Designing an antibody against ribosomal protein uL29

The target is large ribosomal subunit protein uL29 from Methylococcus capsulatus: MMKASELRAKQVEELKSTLMDLHREAFSLRMQKATGQLSHFHRIRAVRRDIARVNMVLAEKGGKV

The starting binder is an antibody Fv, numbered sequentially along each chain: VH: QVQLVQSGAEVKKPGSSVKVSCKASGGSLKYSAISWVRQAPGQGLEWMGWIRIFTRITNYAQKFQGRVIITADESSNTAYMELNSLKSEDTAVYYCAKHFYIFDSSGGQGYGTVFYIWGQGTMVTVSS VL: DIVLTQTPLSLPVSLGDQASISCRSSQSLVDSNGNNLLHWYLQKPGQSPKLLIYKASNRYSGVPDRFSGSGSGTDFTLKISRVEAEDLGVYFCSQTTQSPPYTFGAGTKLELK

The predicted pose of the binder on its target:
Amino acid sequence: MMKASELRAKQVEELKSTLMDLHREAFSLRMQKATGQLSHFHRIRAVRRDIARVNMVLAEKGGKV
Amino acid sequence: QVQLVQSGAEVKKPGSSVKVSCKASGGSLKYSAISWVRQAPGQGLEWMGWIRIFTRITNYAQKFQGRVIITADESSNTAYMELNSLKSEDTAVYYCAKHFYIFDSSGGQGYGTVFYIWGQGTMVTVSS
Amino acid sequence: DIVLTQTPLSLPVSLGDQASISCRSSQSLVDSNGNNLLHWYLQKPGQSPKLLIYKASNRYSGVPDRFSGSGSGTDFTLKISRVEAEDLGVYFCSQTTQSPPYTFGAGTKLELK
């Protein structure tokens, strides 16, 4: 899980890049799930939680997603 | 800020293999992509491939397909590049580099990639 | 593969000069959203490359404003308005359009006369 303190040290552009990485990983996990790799189920929730955390920090900095 | 620290220089004989490590400090590589780029002495830069750390999805340059294996260990925050069947022309400095994805306001297509954090490089010398 | 041709390969300067480096691509580097996916790196002697400019004209964090990038499509330019000693080294253009392989120009060595 990504720490809020680590995220707050990033500039807005870097946070947006991190958010894009998280969305790409979420898509990849959905594809892995569709091919029967059930061991990755908890990773989908972890990614969603980290997406929410990045969006929270972006909102604190006045950034929009 | 994330820093990438690579394993030390190696001297190898033709036909052997080398495995270079790239460990991150100051932040997680978990959701990142890492590229490997090499530079022969006095020459330019050559992209070898990338890995997404969390899902371990890889993409290799066709020139290296079949000889390069890029892996990652999320728990140790480390990416690896293994190059097999070494030849003298593989003598180079090998860099790992973290991707930065460019998000645009149109919401989707044509995201660019830049290499914004680089490891210090690992010299691999292949000689008989 | 997309070929990037840099000119000149060597650029001797005096400190305080303006420097200009060209990168020409064998194919358009414009994505479907109009972004030019051409980037510039500086490699100082004995160091790894460092990002200077991304998407043709955007300075990366901490890069001085004496560096500017311009161009679109296939023709791109990096300018340094007043060369300082820390600017010496090899400049590479790079493209990261749609599909790998990602490629680099051969480099331009900025060096003192």

The site is mostly helical. Acidic target residues, including Glu13, Asp21, Glu25 and Asp50, lie among nonpolar Met20, Leu22, Leu29 and Val47 and basic Arg24 and Arg43. All structures and binding effects here are computed predictions, with no laboratory measurement behind them.

Each candidate is compared with the parent sequence, the best design so far. Binder residues carry a heavy-chain or light-chain label; unlabelled residues are the target's.

Q: In CDR-H3, heavy-chain Phe100 packs against Glu13, Glu14 and Ser17. What does changing Phe100 to Gln do?

A: The modelled interface deteriorates, and no reliable pose emerges. The flat ring probably covers this helix surface better than a flexible, polar amide.

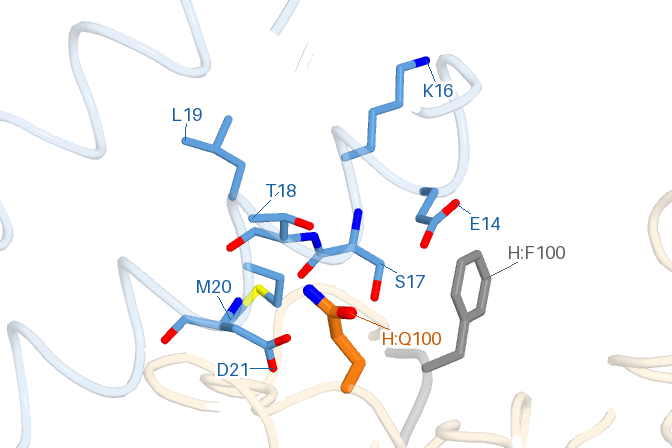
Heavy-chain Phe100 to Gln on the parent's pose near Glu14 and Ser17, with the old side chain gray, the new one orange and target residues blue. Dashes in these pictures mark polar contacts in a single prediction; the text follows the consensus of the predictions, so the two can differ.

Q: Heavy-chain Ser32 in CDR-H1 grazes Asp21, and heavy-chain Phe103 grazes Met20. What about Ser32 to Lys with Phe103 to Met?

A: The modelled interface improves, and both are carried forward. The lysine hydrogen-bonds to Thr18 and forms a salt bridge with Asp21, while the methionine packs against Lys16 and Met20. Better reach may help both, outweighing a few contacts lost elsewhere.

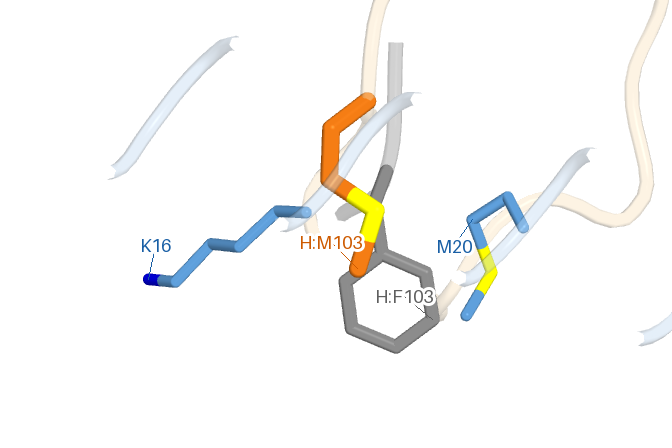
Heavy-chain Phe103 to Met beside Lys16 and Met20.

Q: Heavy-chain Lys30 pairs with Asp50. In CDR-H2, heavy-chain Phe54 packs against Glu25, Arg43 and Val47, with a backbone hydrogen bond to Arg43. What follows from Lys30 to Leu and Phe54 to Trp?

A: Predicted binding falls sharply, with no dependable pose. The lost charge, the bulkier ring or both could be responsible.

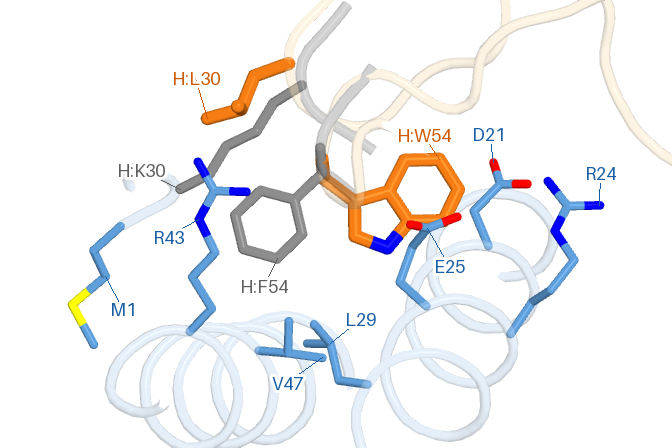
Heavy-chain Lys30 to Leu and Phe54 to Trp on the parent's pose, near Glu25, Arg43 and Val47.

Q: And heavy-chain Phe54 to Tyr alone, at that same patch?

A: The modelled interface holds about level, so the parent sequence stays. Tyrosine still packs against Arg43 and Val47. The heavy-chain Lys30 salt bridge disappears as a little packing is gained elsewhere, suggesting that bridge is dispensable.

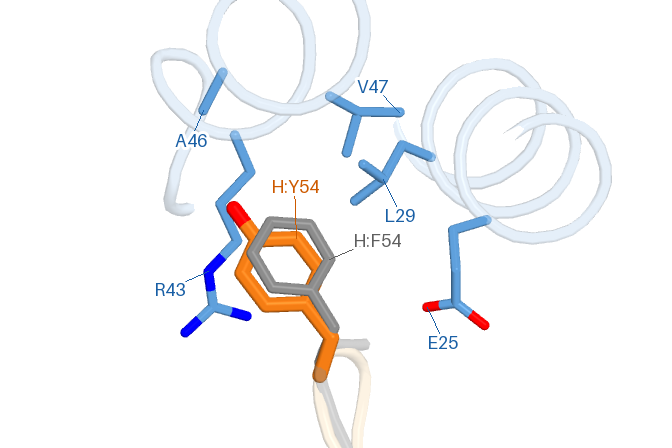
Heavy-chain Phe54 to Tyr beside Arg43 and Val47.

Q: Heavy-chain Lys32 holds Thr18 and Asp21, while heavy-chain Phe54 rests on Arg43 and Val47. How do Lys32 to Arg and Phe54 to Leu fare?

A: The pair is predicted to diminish binding greatly, leaving the pose uncertain. Arginine keeps the charge, but its broader tip may fit poorly; leucine's share cannot be separated here.

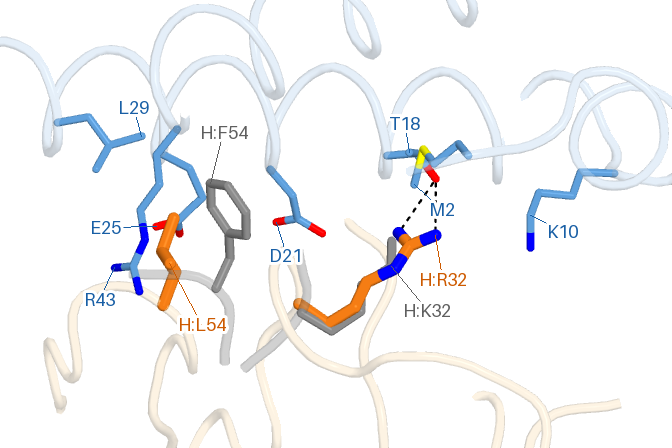
Heavy-chain Lys32 to Arg and Phe54 to Leu near Thr18, Asp21 and Arg43.

Q: Heavy-chain Tyr31 packs against Met2, Leu22 and Asp50, hydrogen-bonding to the last. Heavy-chain Arg52 lies against Arg24, pairs with Glu25 and hydrogen-bonds to Ser28. What happens with Tyr31 to Val and Arg52 to Gln?

A: The modelled interface deteriorates severely, without a credible pose. Valine lacks the ring and hydroxyl, and glutamine lacks the charge, so either could be costly.

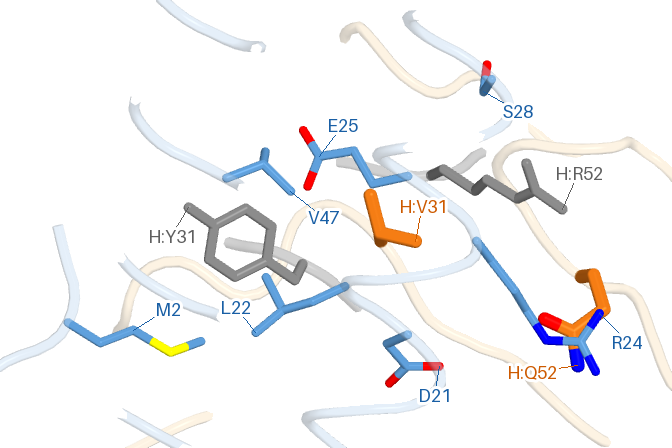
Heavy-chain Tyr31 to Val and Arg52 to Gln near Met2, Leu22 and Glu25.

Q: Heavy-chain Lys30 pairs with Asp50, and heavy-chain Arg52 sits by both Arg24 and Glu25. What of Lys30 to Asn with Arg52 to Glu?

A: Predicted binding drops steeply, and no pose is trustworthy. Glutamate might complement Arg24, but it would also face Glu25, and both salt bridges are forfeited.

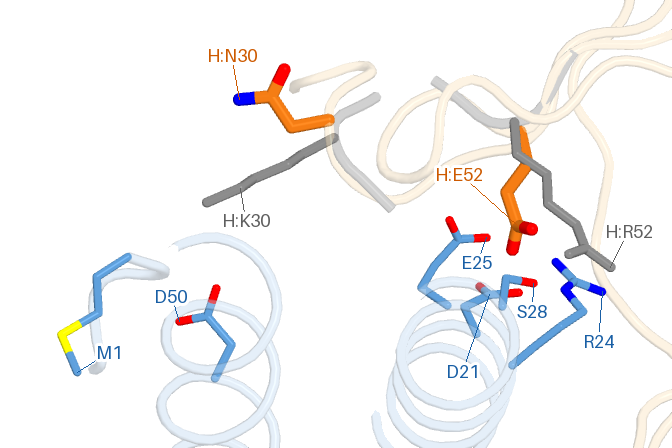
Heavy-chain Lys30 to Asn and Arg52 to Glu on the parent's pose, near Arg24, Glu25 and Asp50.

Q: Heavy-chain Arg52 bridges to Glu25, heavy-chain Arg56 lies near the like-charged Arg43, and heavy-chain Phe100 covers Ser17. What comes of Arg52 to Asn, Arg56 to Gly and Phe100 to Gly?

A: The modelled interface deteriorates greatly, with no settled pose. Any relief of repulsion seems outweighed by losing a salt bridge and a ring, and glycines may loosen the loops.

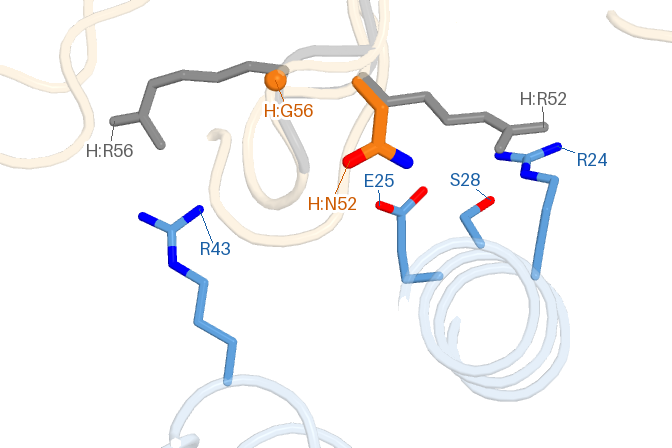
Heavy-chain Arg52 to Asn and Arg56 to Gly on the parent's pose, near Glu25 and Arg43.

Q: Heavy-chain Gly108 just brushes Met20, and light-chain Ser99 in CDR-L3 has no steady target contact. What do Gly108 to Tyr and Ser99 to Asp do?

A: Together they are predicted to boost binding, and both join the parent sequence. Neither new residue touches the target steadily, so contacts do not explain the gain.

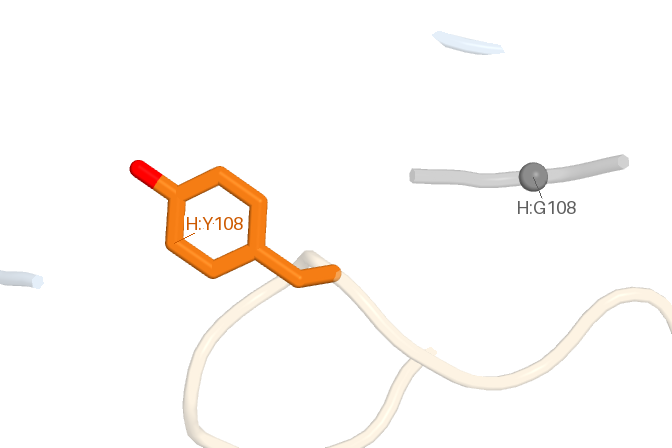
Heavy-chain Gly108 to Tyr, with the old binder on the new pose and no target residue close enough to draw.

Q: Heavy-chain Thr55 hydrogen-bonds to Glu25 and packs against it and Leu29; heavy-chain Met103 rests on Lys16 and Met20. What about Thr55 to Leu with Met103 to Phe?

A: A large loss of binding is predicted, and the pose is unresolved. The starting binder tolerated this phenylalanine, so suspicion falls on leucine, which has no hydroxyl to offer Glu25.

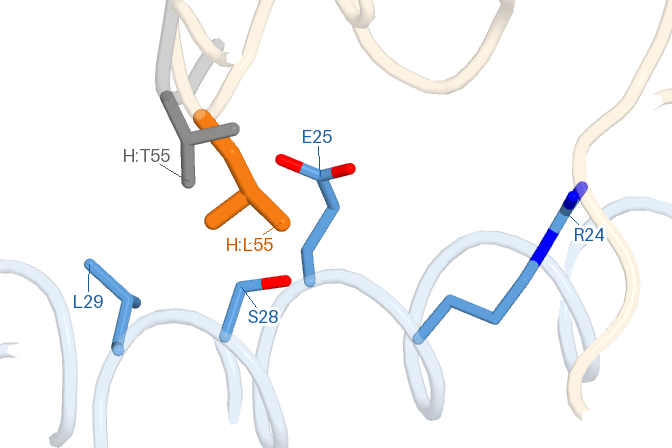
Heavy-chain Thr55 to Leu on the parent's pose, near Glu25 and Leu29.

Q: Heavy-chain Tyr31 now packs against Met2, Leu22, Glu25 and Asp50, still hydrogen-bonding to Asp50. What does Tyr31 to Phe do?

A: The modelled interface deteriorates sharply, with no convincing pose. Only the hydroxyl is removed, which points to its bond with Asp50 as an anchor.

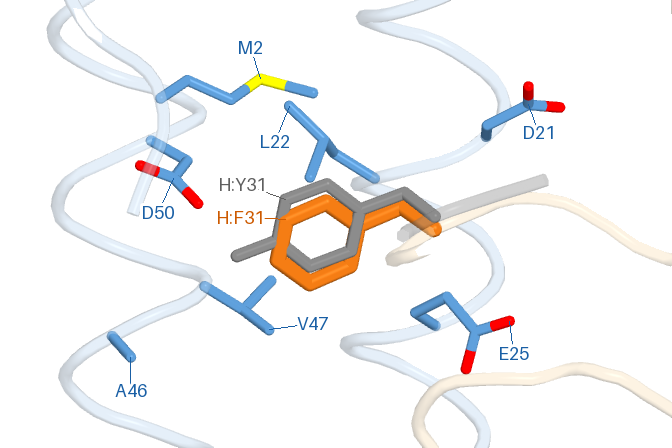
Heavy-chain Tyr31 to Phe near Met2, Leu22 and Asp50.

Q: Heavy-chain Lys32 engages Thr18 and Asp21, and heavy-chain Thr55 engages Glu25 and Leu29. What follows from Lys32 to Ser with Thr55 to Leu?

A: This is predicted to diminish binding greatly, again without a reliable pose. Both candidates with this leucine fare badly, although losing the lysine's salt bridge may contribute here.

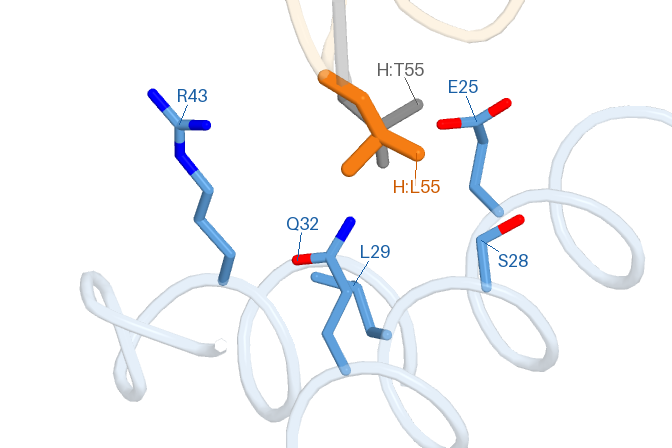
Heavy-chain Thr55 to Leu near Glu25, Ser28 and Leu29.

Q: Heavy-chain Phe54 covers Arg43 and Val47, and heavy-chain Arg56 is near Arg43. Heavy-chain Tyr101 packs against Met20 and Arg24, with a backbone bond to Ser17. How do Phe54 to Leu, Arg56 to Ile and Tyr101 to Arg fare?

A: The modelled interface improves, and all three are kept. The new arginine retains the Ser17 and Met20 contacts and pairs with Asp21, despite nearby Arg24. The leucine packs against Arg43 and bonds to it through the backbone, while the isoleucine makes no steady contact. An added salt bridge and less repulsion at Arg43 plausibly help. Leucine is evidently acceptable in this combination.

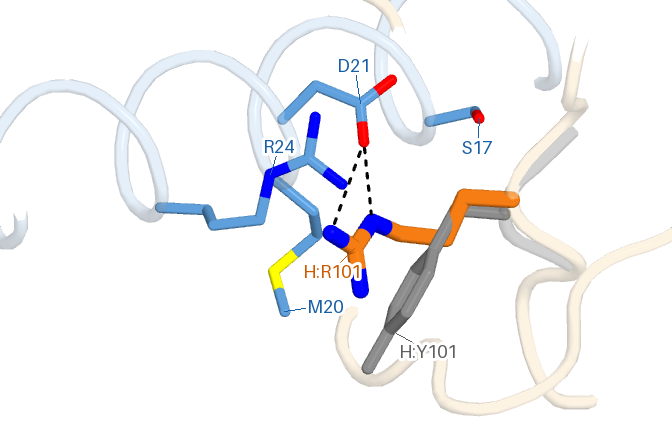
Heavy-chain Tyr101 to Arg among Ser17, Met20, Asp21 and Arg24.

Q: Heavy-chain Arg101 pairs with Asp21, and heavy-chain Tyr108 now skims Lys16 and Met20. What happens with Arg101 to Tyr and Tyr108 to Lys?

A: Predicted binding weakens greatly. The restored tyrosine keeps the Ser17 bond and hydrogen-bonds to Arg24, but the Asp21 bridge is gone. That loss is a likely cause, though the lysine, which only grazes Met20, may share the blame.

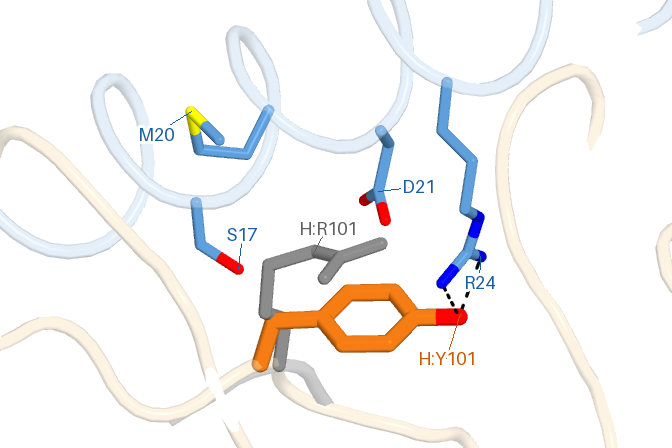
Heavy-chain Arg101 to Tyr beside Asp21 and Arg24.

Q: Light-chain Tyr54, in the framework, makes glancing contact with Glu13. What does Tyr54 to Arg do?

A: The replacement is predicted to boost binding and is carried forward. Arginine forms a salt bridge with Glu13, and heavy-chain Thr55 and Phe100 gain packing. A long, positive side chain appears to suit this acidic edge.

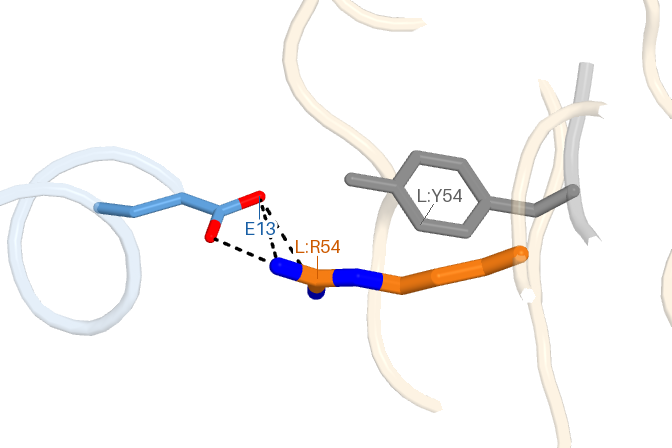
Light-chain Tyr54 to Arg beside Glu13.

Q: Heavy-chain Leu54 contacts Arg43, and heavy-chain Arg101 contacts Ser17, Met20 and Asp21. What about Leu54 to Phe with Arg101 to Tyr?

A: The modelled interface deteriorates greatly. Phenylalanine packs against Arg43 and Val47, and tyrosine against Met20, Asp21 and Arg24. However, the salt bridge and the backbone bond to Arg43 vanish, as do neighbouring bonds to Ser28 and Gln32. Both reversions to this tyrosine fare badly, implicating the lost charge, though neither isolates it.

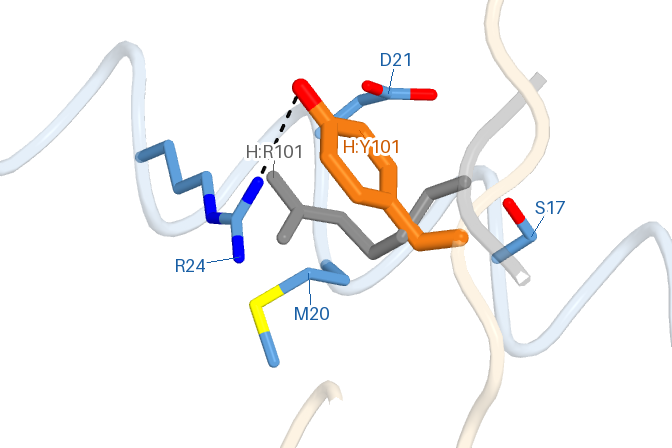
Heavy-chain Arg101 to Tyr near Met20, Asp21 and Arg24.

The best design is the candidate that introduced light-chain Arg54, with a confidently modelled interface and far better predicted binding than the start: VH: QVQLVQSGAEVKKPGSSVKVSCKASGGSLKYKAISWVRQAPGQGLEWMGWIRILTIITNYAQKFQGRVIITADESSNTAYMELNSLKSEDTAVYYCAKHFRIMDSSGYQGYGTVFYIWGQGTMVTVSS VL: DIVLTQTPLSLPVSLGDQASISCRSSQSLVDSNGNNLLHWYLQKPGQSPKLLIRKASNRYSGVPDRFSGSGSGTDFTLKISRVEAEDLGVYFCSQTTQDPPYTFGAGTKLELK

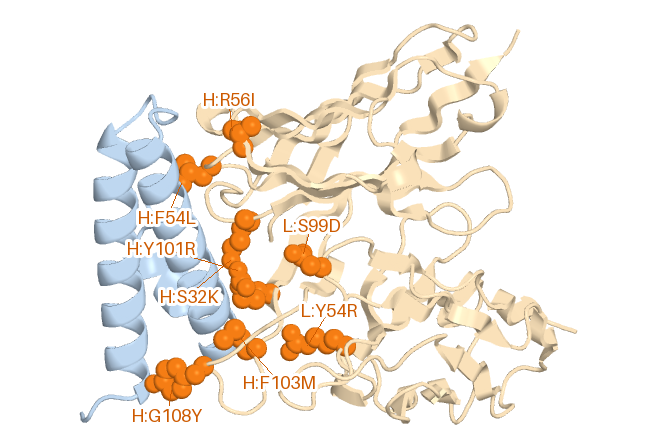
The final complex, with the target pale blue, the binder pale orange and side chains that differ from the start as orange spheres.

What does this target want? The predictions favor positive side chains facing its acidic residues: heavy-chain Lys32 and Arg101 at Asp21, heavy-chain Arg52 at Glu25, and light-chain Arg54 at Glu13. They also favor hydroxyls on heavy-chain Tyr31 at Asp50 and Thr55 at Glu25. Nonpolar packing comes from heavy-chain Phe100 over Glu13 to Ser17, Met103 over Lys16 and Met20, and Leu54 against Arg43, which also pairs with heavy-chain Glu74.

The clearest things to avoid are removing the heavy-chain Tyr31 hydroxyl and trading the heavy-chain Phe100 ring for an amide. With less certainty, because other replacements came along, the predictions also disfavor leucine at heavy-chain position 55 and giving up arginine at heavy-chain positions 52 or 101.